# A nanobody against a bacterial host attachment protein

The surface this nanobody covers is a helix near the C-terminus of a bacterial host attachment protein, together with the loop leading into it. Long charged and polar side chains dominate the patch, surrounding a small alanine on the helix.

Target sequence: MSRNVGLWIDHKKANIVFVMDKKVEQKLIKSNVEKQLGRFDGIRSTSPYESHLVPADDRQERDFQGHLDIYYDEVISCIHDAESILIFGPGEAKDQLRKRLEKDKLGGLVVNIETVDKMTDRQIAAKVQQYFKKI

Starting nanobody: EVKLVESGGGLVQPGGSLRLSCAASGSILRLLLMGWYRQTPGKQRDLVADILPDGSTDYGDSVKGRFTISRDNTKNTVYLQMNSLKPEDTAVYYCYGITFTGKSYWGQGTQVTVSS

Co-folded model of the target and the binder:
């Protein structure tokens, strides 16, 4: 089924709104970065092969980047089949997601990328609905 | 820049009605959403009602069925009709608007007091 997608995204969560002819659906994806960095000092990446050369602080940074990659992969898996994608958010995550989509040859689906302030779930849904309903 | 000006607050007996108005300084078609929040001392502002440009509305659970939000694009005004008022509706009512880029605007607030 053909659908348009808009999402609010930062490094902690992505609020994805799917717009079809008659329906609007909303999905939240969390990056898990805050929970794991606050509770664990473990490694979940392929870094074990070089762990003897990496201090604990560098391991935490690699864990952070690894969780962001997983997070962006989850987001992309939800939106890659959209007809059009609107991306918005307050910081760097929107640009990082756009770059990941470009690497997958999906950059043409992105109709706009916008810097916005914090918005509630209802406001995010309203923004996406208005963007695609008007167009 | 948007300025929001409320009117219509006041004192009313339980079971009574009031109509609040919120006039915007420019076209409300440039706003993603307009609505009303209310606040009692020491608490956060709670959603009362909001309305989208297509007329779609949402209401807080405690006011559903009693309050009706509407908009007049030619007058750049949003209205809140409040019926069957209860003492627990006593609050400062704020007009609220947000742009498509997430910038929020608030009115000055108008006091609604429901007391016998």

All structures and binding effects here come from computation, not experiment. Residues are numbered sequentially along each chain, without an antibody scheme. Each mutant is built from, and compared with, the best design so far, called the parent.

## 1. Mutant L52S/I98L

Does L52S/I98L favour or disfavour binding?

It is predicted to disfavour binding. In CDR2, Leu52 rests against target Ala126, whereas serine only grazes target Gln130, and neighbouring Pro53 loses its packing on that glutamine. In CDR3, Leu98 meets target Gln123 as isoleucine does, now joined by binder Leu33. Losing the nonpolar cover over Ala126 is a plausible cause, though the edits are not separated.

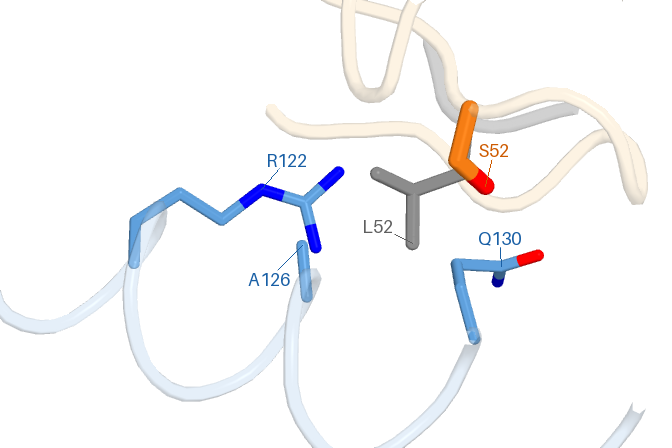
L52S near target Arg122, Ala126 and Gln130, with the old side chain gray, the new one orange and target residues blue. In every panel, a dashed line is a polar contact in that particular model; the text follows the consensus of the predictions, so the two can differ.

## 2. Mutant P53Q/D54L

Where does P53Q/D54L land relative to the parent?

Far below it in predicted binding. In the parent's CDR2, Pro53 lies against target Gln130 and Asp54 forms a salt bridge with target Lys133. The mutant cannot be placed reliably on the target. Losing the charge, the rigid proline ring or both may be responsible.

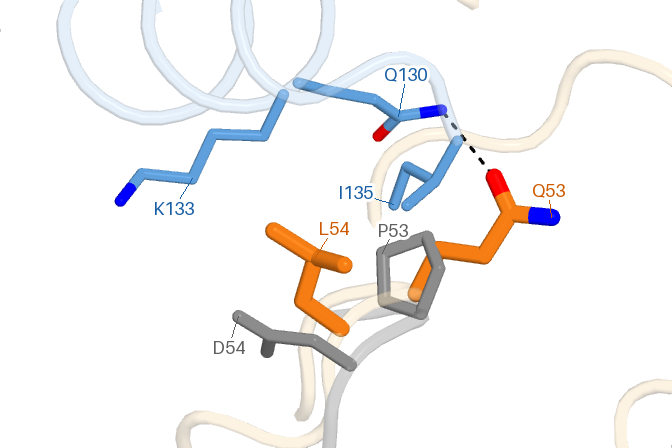
P53Q/D54L with target Gln130, Lys133 and Ile135.

## 3. Mutant G102D/K103R

Should G102D/K103R bind worse than the parent?

Yes, it is expected to bind far worse. CDR3 residues Gly102 and Lys103 only brush the target loop around Asp117, so lost contacts hardly explain why no dependable binding mode emerges. Perhaps the turn needs glycine's flexibility, or the new carboxylate repels Asp117.

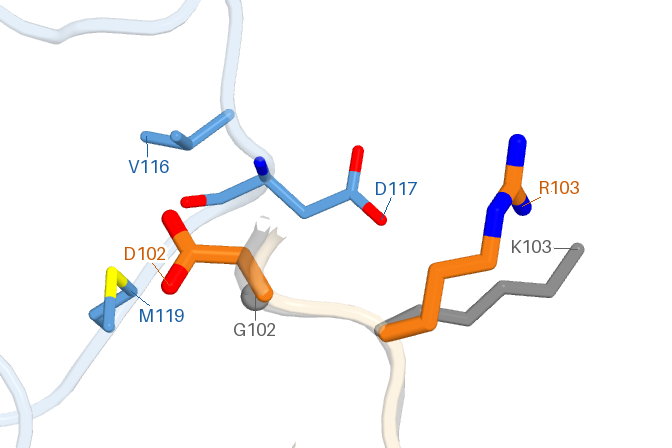
G102D/K103R laid onto the parent's pose, beside target Val116, Asp117 and Met119.

## 4. Mutant D54R/Y96W

Does D54R/Y96W disrupt association with the target?

Yes, modelled association weakens. Arginine at CDR2 position 54 gives up the salt bridge to target Lys133, instead leaning on target Ile135 and hydrogen bonding to its backbone. In CDR3, tryptophan replaces Tyr96's hydrogen bond to target Gln123 with packing. Together, the new contacts apparently fail to repay the polar pairings they replace.

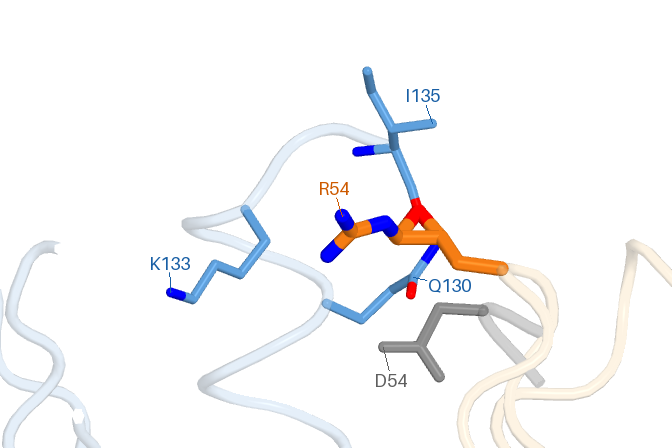
D54R with target Gln130, Lys133 and Ile135.

## 5. Mutant L33T/D50Y

In which direction does L33T/D50Y push binding?

Steeply downward, by prediction. Leu33 in CDR1 lightly touches target Arg122 and Gln123, while Asp50 in CDR2 packs against Arg122 and pairs with its charge. The mutant's position is uncertain. A bulky neutral ring cannot keep that salt bridge, which makes D50Y a suspect, although L33T may contribute.

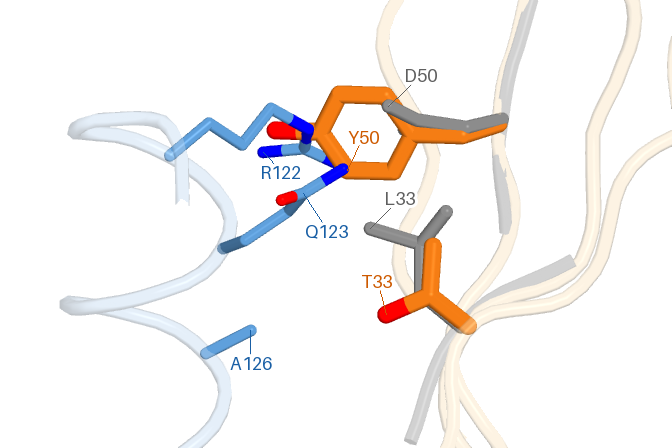
L33T/D50Y superimposed on the parent's pose, with target Arg122, Gln123 and Ala126.

## 6. Mutant S56D

Is binding favoured or disfavoured by S56D?

Predicted binding is favoured, and this mutant becomes the parent. Ser56 in CDR2 scarcely reaches target Arg122, but aspartate forms a salt bridge with it and adds a hydrogen bond through its own backbone. Binder Leu52 gains packing on Arg122, and binder Leu32 on target Gln123. These gains seem to outweigh two losses, binder Asp58's salt bridge to Arg122 and binder Pro53's contact with target Gln130. Position 56 may simply present a carboxylate to the arginine better than position 58 does.

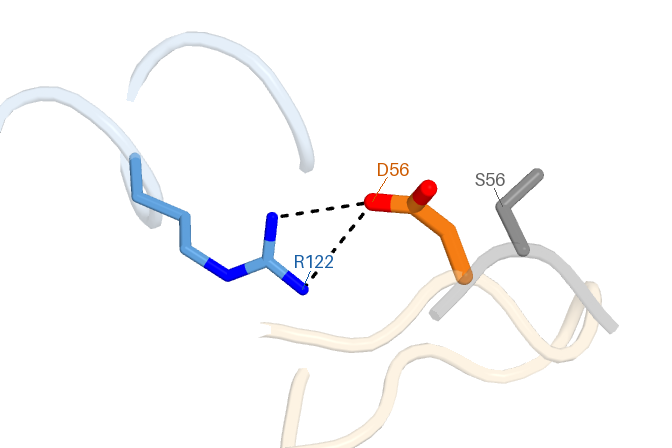
S56D beside target Arg122.

## 7. Mutant L33E

Where does L33E stand against the new parent?

Below it, as computed. Glutamate turns a marginal CDR1 contact into a salt bridge with target Arg122 and a hydrogen bond to target Gln123, and packing grows elsewhere. However, binder Asp50 and Asp58 stop packing against Arg122, and binder Tyr96 loses its hydrogen bond to Gln123. The glutamate may compete for partners already engaged, while paying to shed its water.

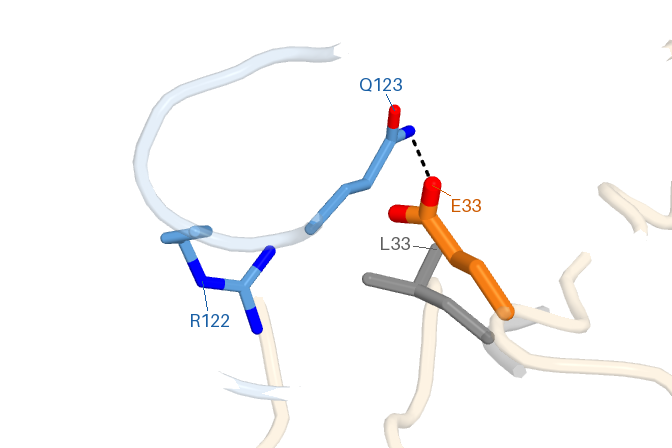
L33E with target Arg122 and Gln123.

## 8. Mutant D50Y/T101I

Would we expect weaker binding from D50Y/T101I?

Yes, the prediction is much weaker, with no trustworthy bound arrangement. In the parent, Asp50 pairs with target Arg122, and Thr101 in CDR3 makes a backbone-to-backbone hydrogen bond with target Asp117. Isoleucine could in principle keep such a bond. Both mutants containing D50Y fare badly, which points toward the lost acid without isolating it.

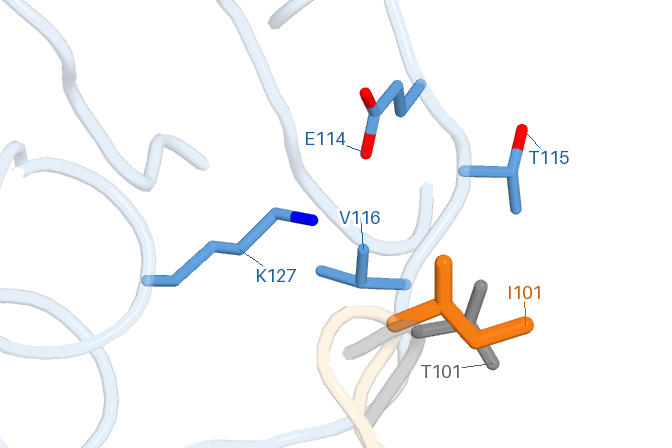
T101I laid onto the parent's pose, near target Glu114, Thr115, Val116 and Lys127.

## 9. Mutant L52M/F100Y

Is association disrupted by L52M/F100Y?

Yes, predicted association suffers badly. Binder Leu52 spans target Arg122 and Ala126. Phe100 in CDR3 rests on target Gln130, while its backbone hydrogen bonds to target Lys127. The edits look conservative, yet the mutant finds no convincing fit. Methionine's flexibility or tyrosine's added hydroxyl could be at fault.

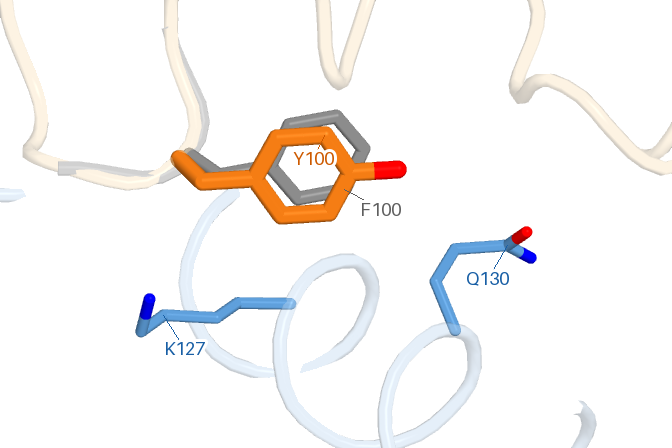
F100Y with target Lys127 and Gln130.

## 10. Mutant P53I/I98V

Which way does P53I/I98V move binding?

Sharply upward in the prediction, so both edits join S56D in the parent. Binder Pro53 has no persistent contact at this stage, whereas isoleucine packs against target Gln130. The shorter Val98 largely withdraws from target Gln123, and binder Phe100 gains packing on target Lys127. Binder Asp50 and Asp58 lose their packing on target Arg122, and binder Tyr96 its hydrogen bond to Gln123. The nanobody may now sit better against the hydrocarbon stems of Lys127 and Gln130, but the gain belongs to the pair of edits.

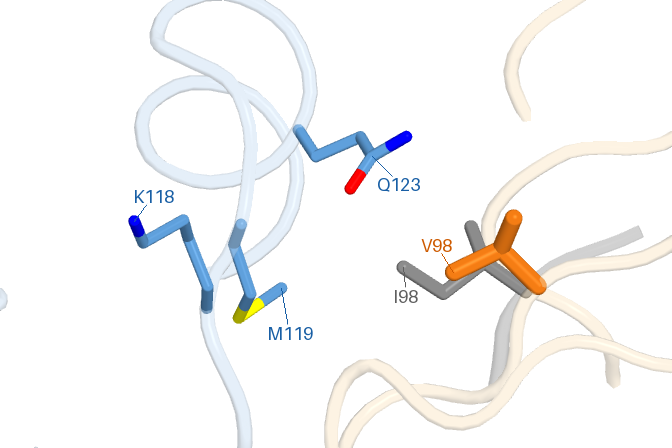
I98V with target Lys118, Met119 and Gln123.

## 11. Mutant L52F

Does L52F work for or against binding?

It is predicted to work strongly against it. Binder Leu52 fits against target Arg122 and Ala126, and with phenylalanine the complex is no longer well defined. Hydrophobicity alone seems insufficient, since a broad, rigid ring may not fit so close to the helix.

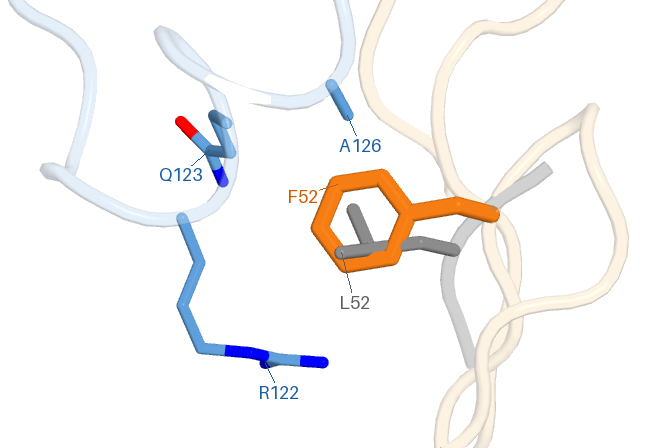
L52F with target Arg122, Gln123 and Ala126.

## 12. Mutant L33V

Where does L33V land beside the parent?

Below it in modelled binding. Valine packs against target Gln123, which leucine only skims, but binder Leu52 loses its hold on target Ala126. Branching close to the CDR1 backbone may shift the fit, trading a useful contact for a lesser one.

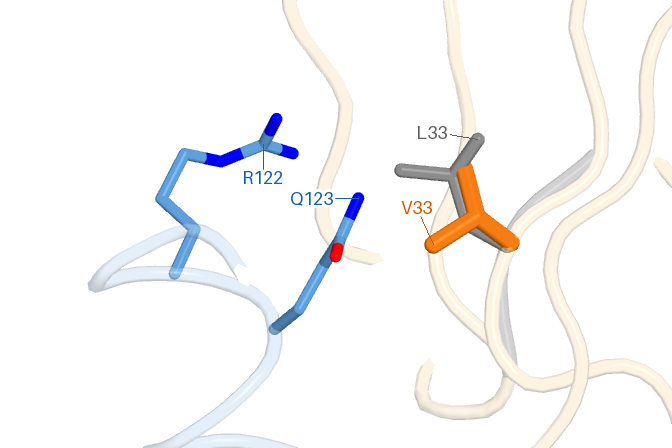
L33V with target Arg122 and Gln123.

## 13. Mutant L33P

Should L33P bind less well than the parent?

Yes, far less well by prediction, and its placement is unresolved. Binder Leu33's faint contacts with target Arg122 and Gln123 do not explain so large an effect. Proline removes a backbone NH and restricts the chain, which could distort the support for neighbouring Leu32.

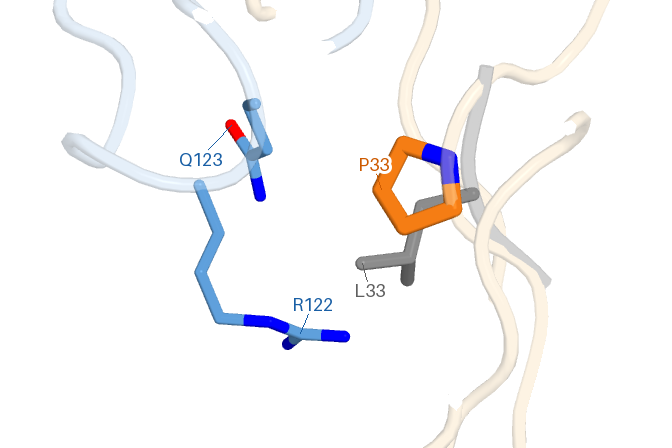
L33P overlaid on the parent's pose, with target Arg122 and Gln123.

## 14. Mutant I53F

Does I53F disturb association?

Yes, computed association is weaker. Both side chains at this CDR2 position lie against target Gln130, so the contacts leave the difference unexplained. A flat ring may match the surface less well than a compact branched chain.

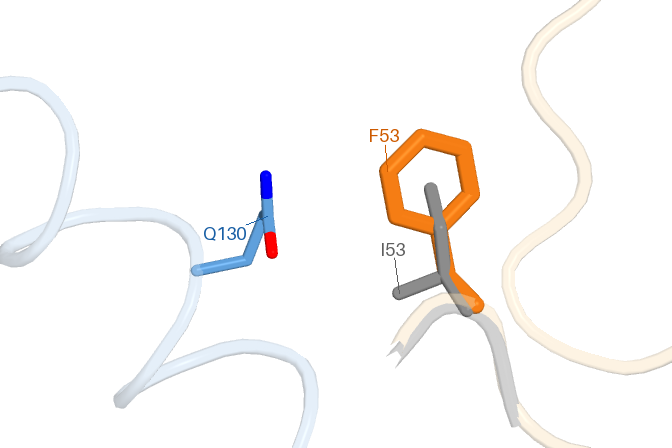
I53F beside target Gln130.

## 15. Mutant I53T

In which direction does I53T shift binding?

Far downward, as modelled. Binder Ile53 packs against target Gln130, whereas threonine only grazes it and target Ala126. Threonine keeps the branching but is smaller and polar, which suggests that nonpolar reach matters here.

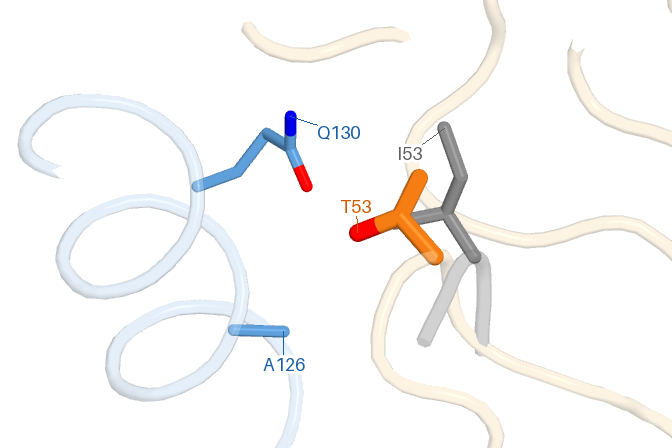
I53T with target Ala126 and Gln130.

## What this target wants from a binder

The best design overall is P53I/S56D/I98V, predicted to bind far better than the start, with a confidently modelled interface.

Final nanobody: EVKLVESGGGLVQPGGSLRLSCAASGSILRLLLMGWYRQTPGKQRDLVADILIDGDTDYGDSVKGRFTISRDNTKNTVYLQMNSLKPEDTAVYYCYGVTFTGKSYWGQGTQVTVSS

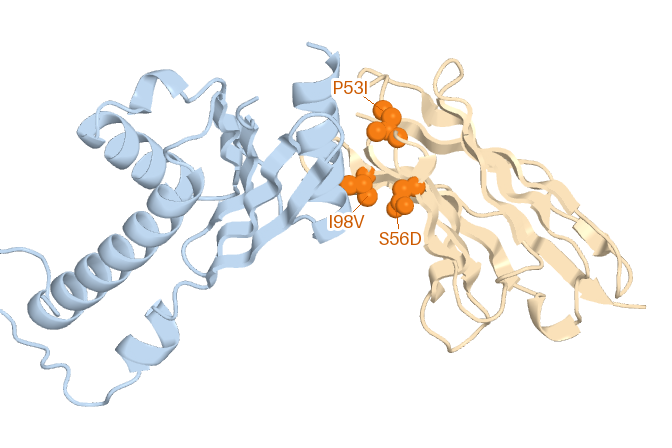
The final complex, with the target pale blue, the binder pale orange and side chains that differ from the start as orange spheres.

The predictions favour acids at binder positions 50 and 56, both pairing with target Arg122, and closely fitted nonpolar side chains along the helix. Binder Leu52 covers target Arg122 and Ala126, binder Leu32 covers target Gln123, Ala126 and Lys127, and binder Phe100 covers target Lys127 and Gln130. Gln130 also receives a hydrogen bond from binder Arg30 and packing from binder position 53, where isoleucine is preferred to phenylalanine or threonine. At the target loop, binder Thr101 rests on Val116 and bonds to the backbone of Asp117. Binder Val98 is carried along, but its own contribution is untested.

On the binder, the predictions argue against phenylalanine at position 52 and against replacing Leu33 with glutamate, valine or proline, even where new contacts appear. Paired edits suggest, less firmly, keeping Asp50, Asp54, Phe100, Gly102 and Lys103.